The target is a PTS EIIA type-2 domain-containing protein from Marinilactibacillus, and the binder is a 126-residue nanobody directed at a patch of its loops, helices and strands.

Target sequence: MERDGTKALRKYVEVSFSNFNTDKMKLIEEIAEVISIWLDNESDAQTIAKGIKEREALSTTGFGNGFAIPHGKIEGLESPILAVFKLEKEVEWDSLDDEAITQLFIILVPVDEAQDTHLALLSTLSYHLMDEEVQRKINEITENEEMNRFIEMIFKKGR

Starting nanobody: QVQLVESGGGLVQAGGSLRLSCAASGRISSNYVIGWFRQAPGKEREIVGAIRWSGAFAYYADSVRGRVTISRDYAQNTVYLQMNSLKPEDTAVYYCAALGLAVFLSGDGLDELGYWGQGTQVTVSS

Computed backbone of the complex, before any changes:
């Protein structure tokens, strides 16, 4: 009997997120609550927030034009996830271009995930998100399913 | 293929200022980040600030925000760290690094995947 368990990248999208917080650390807690619900408490919100905050404390993940790629190694997580939020309110993120963030592309990986796999996910995503045409398309997308298909296309292309 | 050389370190009184330089040899890709890091005795290396090579603005760690400024001279292929209102806790070896954007964002593998200078000592007397 074959077990159908893989470490495939799982994807979650909310293109119209009504965030309460505009402070980076409080926003991380807020999105961690949503992600924990999406994962059916595979990892709880406190654990998710801790992993993201620990990485963010080292240096900013905001790289420009309203985009950030927050990420972390998460205890209890079964396989990597990508969680995408388009925020209704701008959030302070200490970005490399000093702009506030409205687009979050969050990568969470199991604590034992290989460094090469983690870096490959970040490399693929950052490569495409630096493309201004891709940024413009993302800014125009207003439906979750459209965003889902666009992300699928991005990861199919790779680098 | 990119070599970095820091200079400008030294001994300074608390409240004083220093300007560090990071001269690069070779071409720096527009998708690279130039970061200033420091390591005090007995502590882990930490970021001070960073700037995208092609960008106009810099990121600063909370511990130094308001007291440091990063600037860049394209003609000399050099990045500067201006430090003001120095405190004894700013005493450290200061490093500059050139990091691909994905490496910078990951926060892992910086030593192996980045290009690092040899460091310059800054000592702030009380």

The target site includes a loop carrying S59, T60, T61 and F63, an acidic loop from D94 to D98 with the nonpolar L96 in its middle, H71 on a strand, and helical residues such as R55, L58, S123 and M130. Numbering runs sequentially along each chain and follows no antibody scheme. Every structure and binding outcome here is computed, and none is measured.

Each candidate is made from the template, meaning the best design so far, and is compared with it.

## Candidate 1: F57G+G114A

The binder's F57, in CDR2, rests against target D97 and D98, while its G114, in CDR3, has no lasting contact. Does F57G+G114A compromise binding?

Prediction: No, it improves binding, and both changes enter the template.

G57 only grazes the acidic loop, and A114 still has no lasting contact, but binder A58 gains a backbone-to-backbone hydrogen bond with target L96. Removing the ring probably lets the two main chains meet, although this pair alone cannot assign the credit.

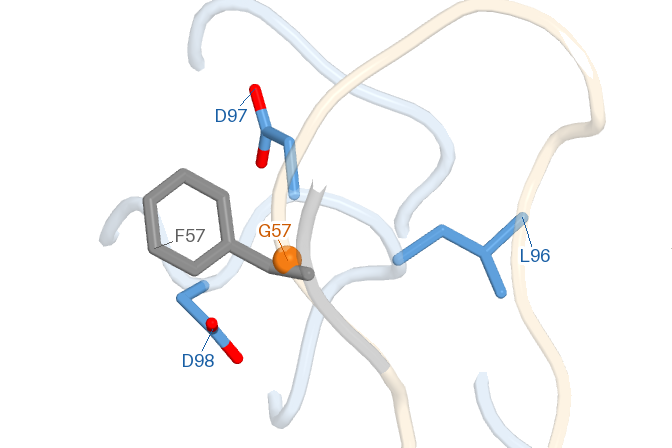
F57G beside target L96, D97 and D98, with the old side chain in gray, the new residue in orange and target residues in blue. Each close-up shows one of several predicted models, with close polar atoms joined by dashes; the discussion ignores those that don't recur across predictions.

## Candidate 2: Y59L+S106W

Binder Y59, in CDR2, lies against target S59, T60 and D94. In CDR3, the backbone of S106 hydrogen-bonds to target R55. After Y59L+S106W, how well does the nanobody bind?

Prediction: Probably far less well than the template.

The nanobody adopts a different pose. Its L59 now meets target F63 and M130, while W106 contacts target R55, T61, I69, H71 and S126 and hydrogen-bonds to the T60 backbone. The bulky tryptophan may not fit the original arrangement, so its many new contacts need not signal a better interface.

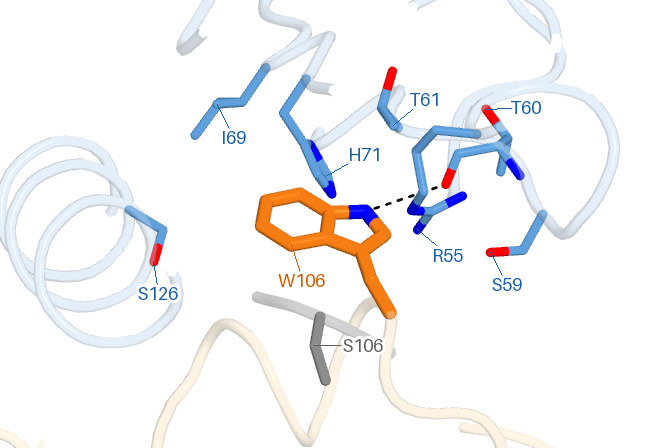
S106W, with the template overlaid, among target R55, S59, T60, T61, I69, H71 and S126.

## Candidate 3: F104D+D108S

In CDR3, F104 sits against target S59, T60 and L96, and its backbone hydrogen-bonds to target R55. Binder D108 only brushes target Q115. How does predicted affinity respond to F104D+D108S?

Prediction: It falls sharply.

No reliable binding pose emerges, so there are no new contacts to read. Replacing a well-packed ring with a small, charged group is the likelier cause, though D108S may contribute.

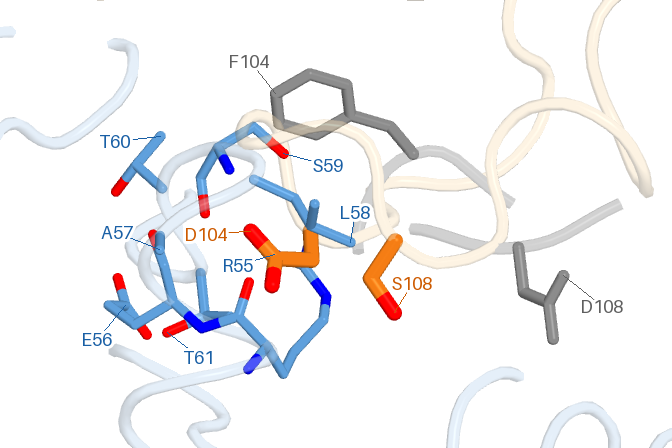
F104D+D108S laid onto the template's pose, near target R55, L58, S59, T60 and T61.

## Candidate 4: N31T

N31, in CDR1, makes no consistent contact with the target in this template. If the N31T variant were made, would it lose grip?

Prediction: No, its grip should stay about the same, and the template keeps N31.

T31 just grazes target M130. Swapping small polar residues at the rim of the interface seems to matter little.

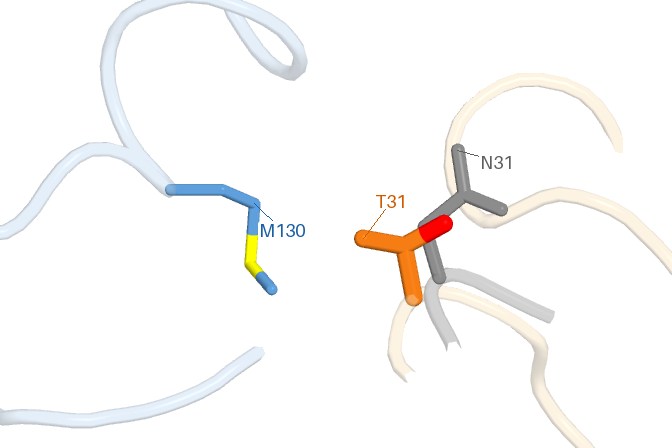
N31T beside target M130.

## Candidate 5: A58F+G107S

A58, in CDR2, uses its backbone to hydrogen-bond with target L96 and D98. G107, in CDR3, lightly touches target R55 and L58. What is the likely effect of A58F+G107S?

Prediction: Likely a large loss in binding.

The nanobody cannot be placed on the target with confidence. A phenyl ring at binder position 58 might crowd the closely paired backbones, but its effect cannot be separated from that of G107S.

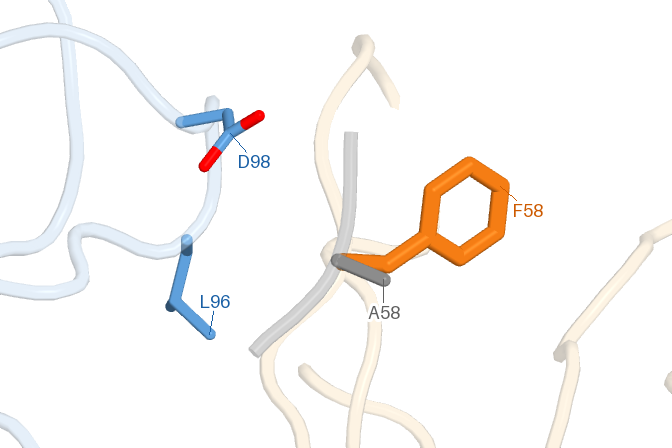
A58F beside target L96 and D98.

## Candidate 6: L101Q+A102P

In CDR3, L101 leans on the nonpolar target residues F63 and M130, and A102 on target S123. Does L101Q+A102P compromise binding relative to the template?

Prediction: Yes, it is expected to compromise binding severely.

The pose shifts. Q101 hydrogen-bonds to target S123 and S126, P102 meets target F63, L96 and M130, and binder V103 picks up target R55, I69 and S126. Meanwhile, binder F104 loses its hold on target R55 and S59, and binder R52 leaves target L96. A polar glutamine and a rigid proline plausibly reseat CDR3 at a cost that the new hydrogen bonds do not repay.

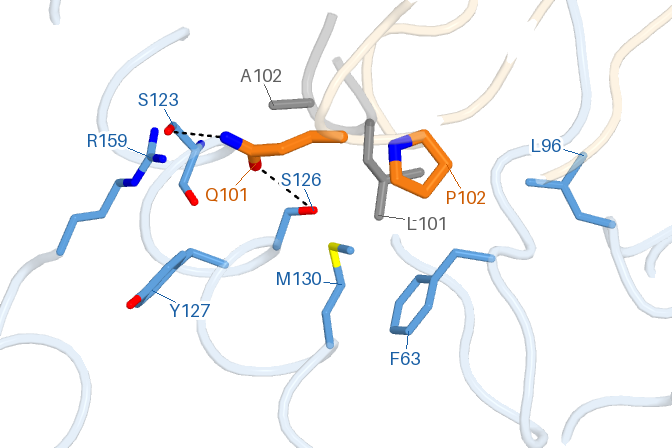
L101Q+A102P among target F63, L96, S123, S126 and M130.

## Candidate 7: I51F+L105A

I51, in CDR2, scarcely reaches target L96. L105, in CDR3, nestles against target T61 and F63 while its backbone hydrogen-bonds to target R55 and H71. After I51F+L105A, how well does the nanobody bind?

Prediction: Probably much less well than before.

F51 remains marginal, and binder N31 gains contact with target M130. A105 keeps the backbone bonds but loses the leucine's packing. This suggests that the side chain matters in its own right, although F51 could also disturb the nanobody internally.

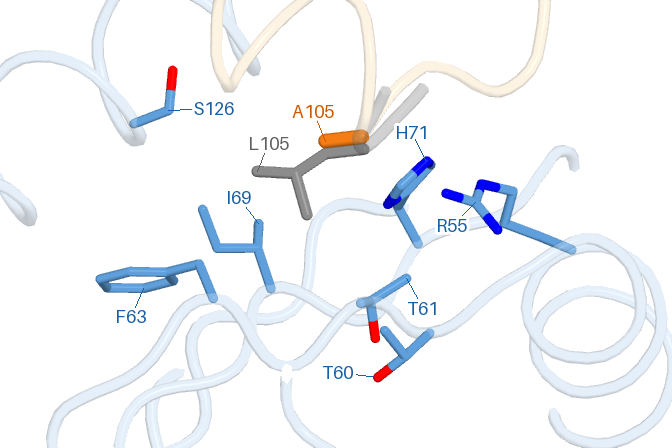
L105A among target R55, T61, F63, I69 and H71.

## Candidate 8: A58I+L105E

Binder A58 bonds through its backbone to target L96 and D98, and binder L105 covers target T61 and F63. What happens to predicted affinity with A58I+L105E?

Prediction: It drops steeply.

No dependable pose is found. Glutamate would have to shed water to occupy the leucine's largely nonpolar seat, and a branched isoleucine could hinder the backbone pairing. Either might account for the loss.

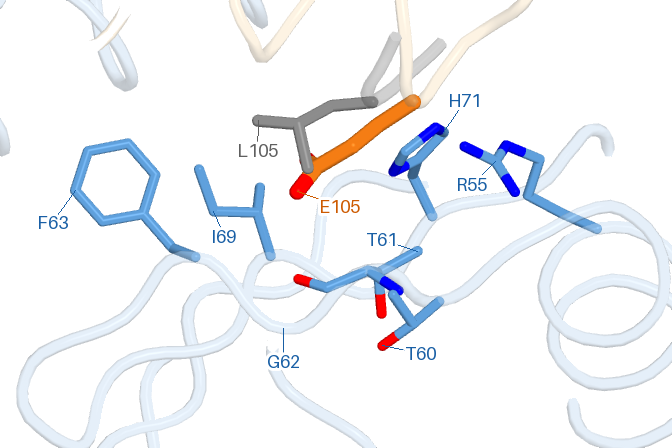
L105E among target R55, T60, T61, F63 and H71.

## Candidate 9: L101R+L105N

Both of these CDR3 leucines touch target F63, with L101 also reaching target M130 and L105 target T61. If the L101R+L105N variant were made, would it lose grip?

Prediction: Yes, its modelled grip would loosen greatly.

Its position on the target becomes uncertain. A charged arginine and a polar asparagine are presumably poor substitutes for the hydrocarbon around the target's F63 ring.

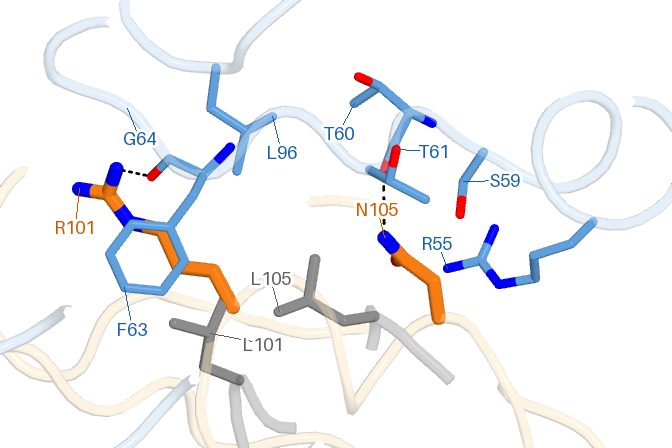
L101R+L105N near target R55, T60, T61, F63 and L96.

## Candidate 10: R52L+A56V

In CDR2, R52 hydrogen-bonds to the backbone of target F63 and lies along target L96 and M130. Binder A56 skims target L96 and D97. What is the likely effect of R52L+A56V?

Prediction: Likely a gain in binding, and both changes join the template.

L52 keeps only the contact with target M130, V56 still skims the same residues, and binder Y59 gains contact with target L96. Leucine may suit these nonpolar neighbours better than a partly buried charge does, even at the price of a hydrogen bond. Neither change is tested alone, however.

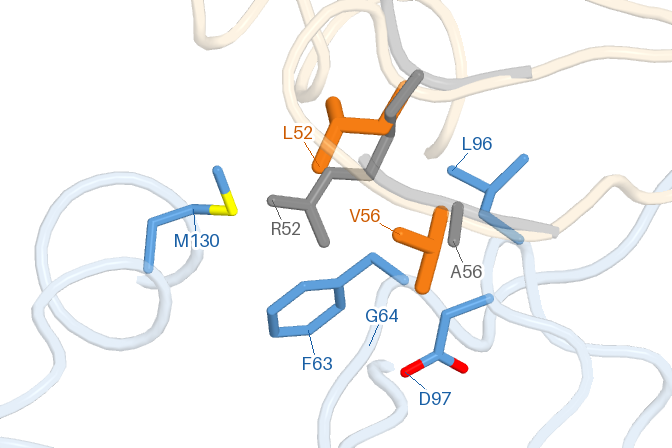
R52L+A56V beside target F63, G64, L96, D97 and M130.

## Candidate 11: L52N+L105K

Binder L52 now rests on target M130. Binder L105 rests on target T61, with its backbone bonded to target R55 and H71. Does L52N+L105K compromise binding?

Prediction: Yes, computed binding suffers badly.

There is no trustworthy pose to inspect. Both changes put water-loving groups where leucines sit against the target, which probably undermines the packing.

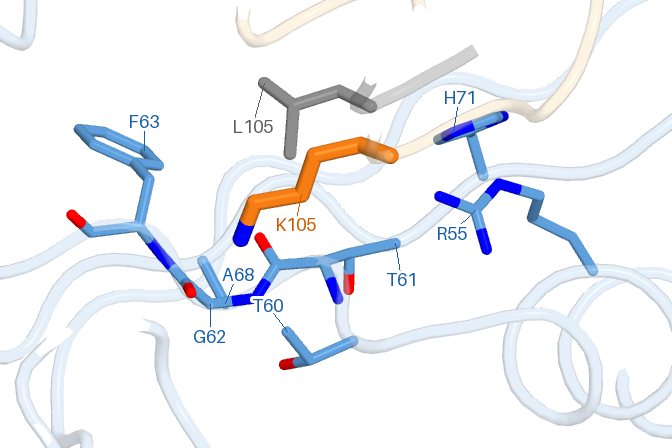
L105K laid onto the template's pose, near target R55, T60, T61, F63 and H71.

## Candidate 12: G107M

G107, in CDR3, has no side chain and makes only glancing contact with target R55 and L58. After G107M, how well does the nanobody bind?

Prediction: Probably better than before, so M107 enters the template.

Methionine lies across target R55, L58 and S59, while binder S106 loses its backbone bond to target R55. As the only change, G107M earns the credit. Its flexible, nonpolar chain likely covers surface that glycine leaves bare, outweighing the lost bond.

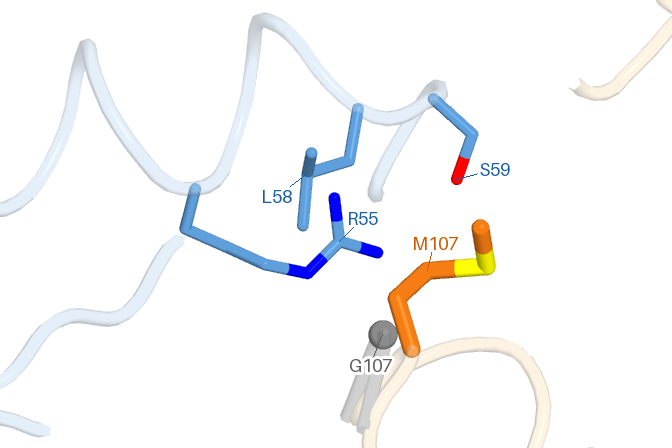
G107M beside target R55, L58 and S59.

## Candidate 13: F104E

Binder F104 still contacts target S59, T60 and L96, with its backbone bonded to target R55. How does F104E alter predicted affinity?

Prediction: It falls a long way.

The nanobody finds no convincing pose, and this time position 104 alone is responsible. Glutamate probably fails to replace the ring's broad surface, and it brings negative charge toward the target's acidic loop. The same reasoning fits the earlier aspartate.

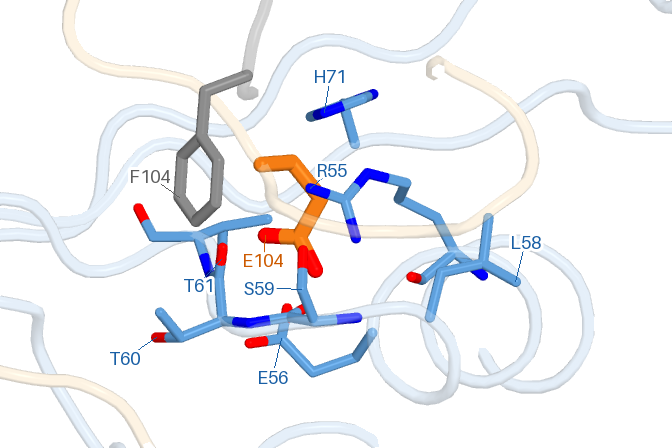
F104E laid onto the template's pose, near target R55, L58, S59, T60 and H71.

## Candidate 14: A50T+A58L

In CDR2, A50 is just within reach of target L96, and A58 pairs with that residue backbone to backbone. Would the A50T+A58L variant lose grip on the target?

Prediction: Yes, its grip is expected to loosen a great deal.

The pose is too uncertain to interpret. Phenylalanine, isoleucine and leucine at binder position 58 all accompany large losses, which hints at limited room, though each comes with a second change.

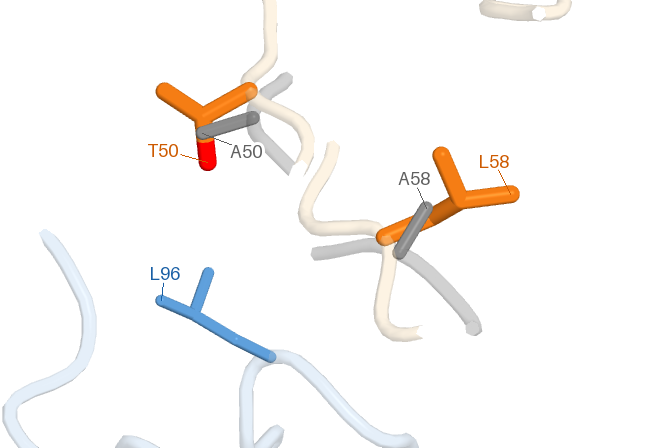
A50T+A58L beside target L96.

## Candidate 15: G57F

Binder G57 lightly touches target L96 and D97. What is the likely effect of G57F, which restores the starting residue?

Prediction: Likely a large loss in binding.

The ring returns to target D97 and D98, and the backbone bond between binder A58 and target L96 disappears. This reversal isolates the value of glycine and supports the idea that the ring holds the main chains apart.

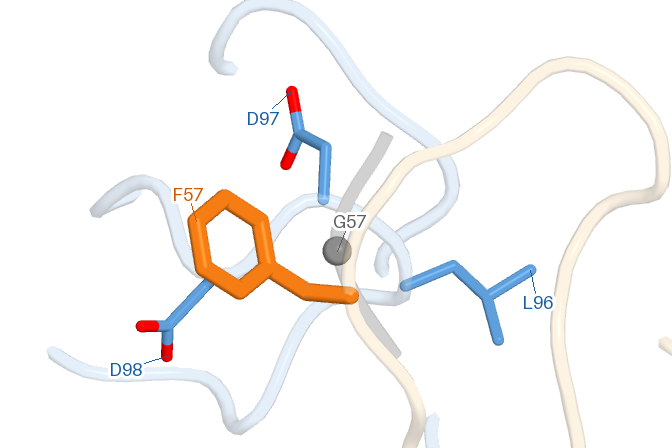
G57F beside target L96, D97 and D98.

## Candidate 16: G57A+S106T

Binder G57 skirts target L96 and D97, while binder S106 brushes target R55, H71, L119 and L122. Does G57A+S106T compromise binding?

Prediction: Yes, predicted binding is far weaker, and the template stands.

A57 presses on target D97 and D98, and T106 on target L119 and L122, but binder A58 again loses its bond to target L96. Even a methyl group at position 57 may obstruct that pairing, though T106 could share the blame.

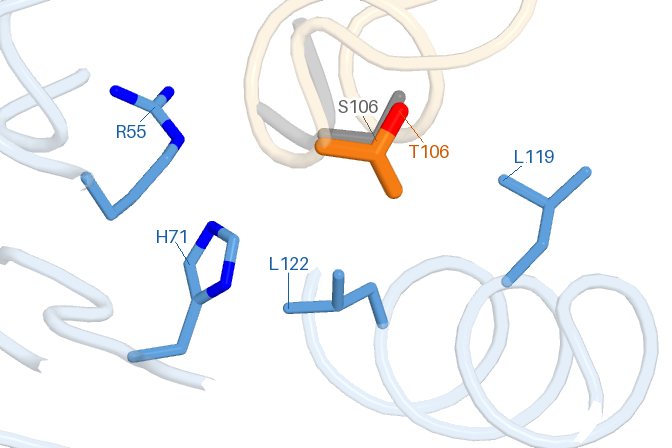
S106T among target R55, H71, L119 and L122.

## What the target asks of a binder

The best design is candidate 12, which carries R52L+A56V+F57G+G107M+G114A. Its interface is modelled with confidence, and it is predicted to bind far better than the starting nanobody.

Final sequence: QVQLVESGGGLVQAGGSLRLSCAASGRISSNYVIGWFRQAPGKEREIVGAILWSGVGAYYADSVRGRVTISRDYAQNTVYLQMNSLKPEDTAVYYCAALGLAVFLSMDGLDELAYWGQGTQVTVSS

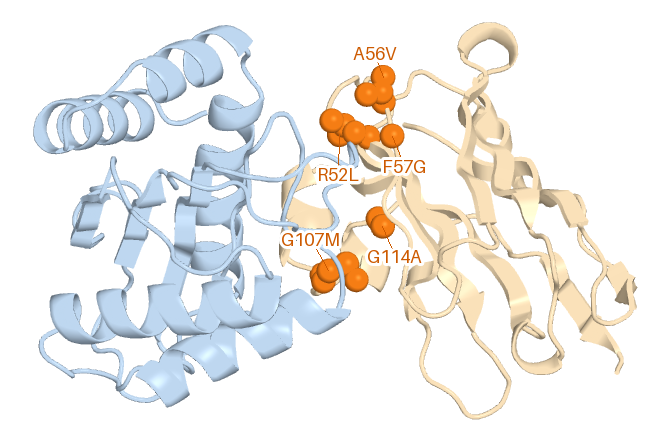
The whole final complex, with the target in pale blue, the binder in pale orange and side chains that differ from the start as orange spheres.

The predictions favor a CDR3 with sizeable nonpolar side chains: L101 against target F63, S126 and M130, F104 against target S59, T60 and L96, L105 against target T61, and M107 across target R55, L58 and S59. Backbone hydrogen bonds secure this loop to target R55 and H71. Single changes support F104 and M107, whereas the case for the two leucines rests on paired changes.

In CDR2, they favor glycine at 57 and probably a small residue at 58, so that the backbone can pair with target L96. Leucine at 52 and valine at 56 are favored as a pair. Binder Y59 lies against target S59, T60 and D94. From the framework, I47 touches target S59 and R65 forms a salt bridge with target D94, though neither position is varied.

The predictions argue against charged or polar replacements at binder positions 101, 104 and 105, against shrinking L105, and against added bulk at 57, 58 and perhaps 106. This target appears to reward nonpolar cover from CDR3 and an unobstructed backbone approach from CDR2.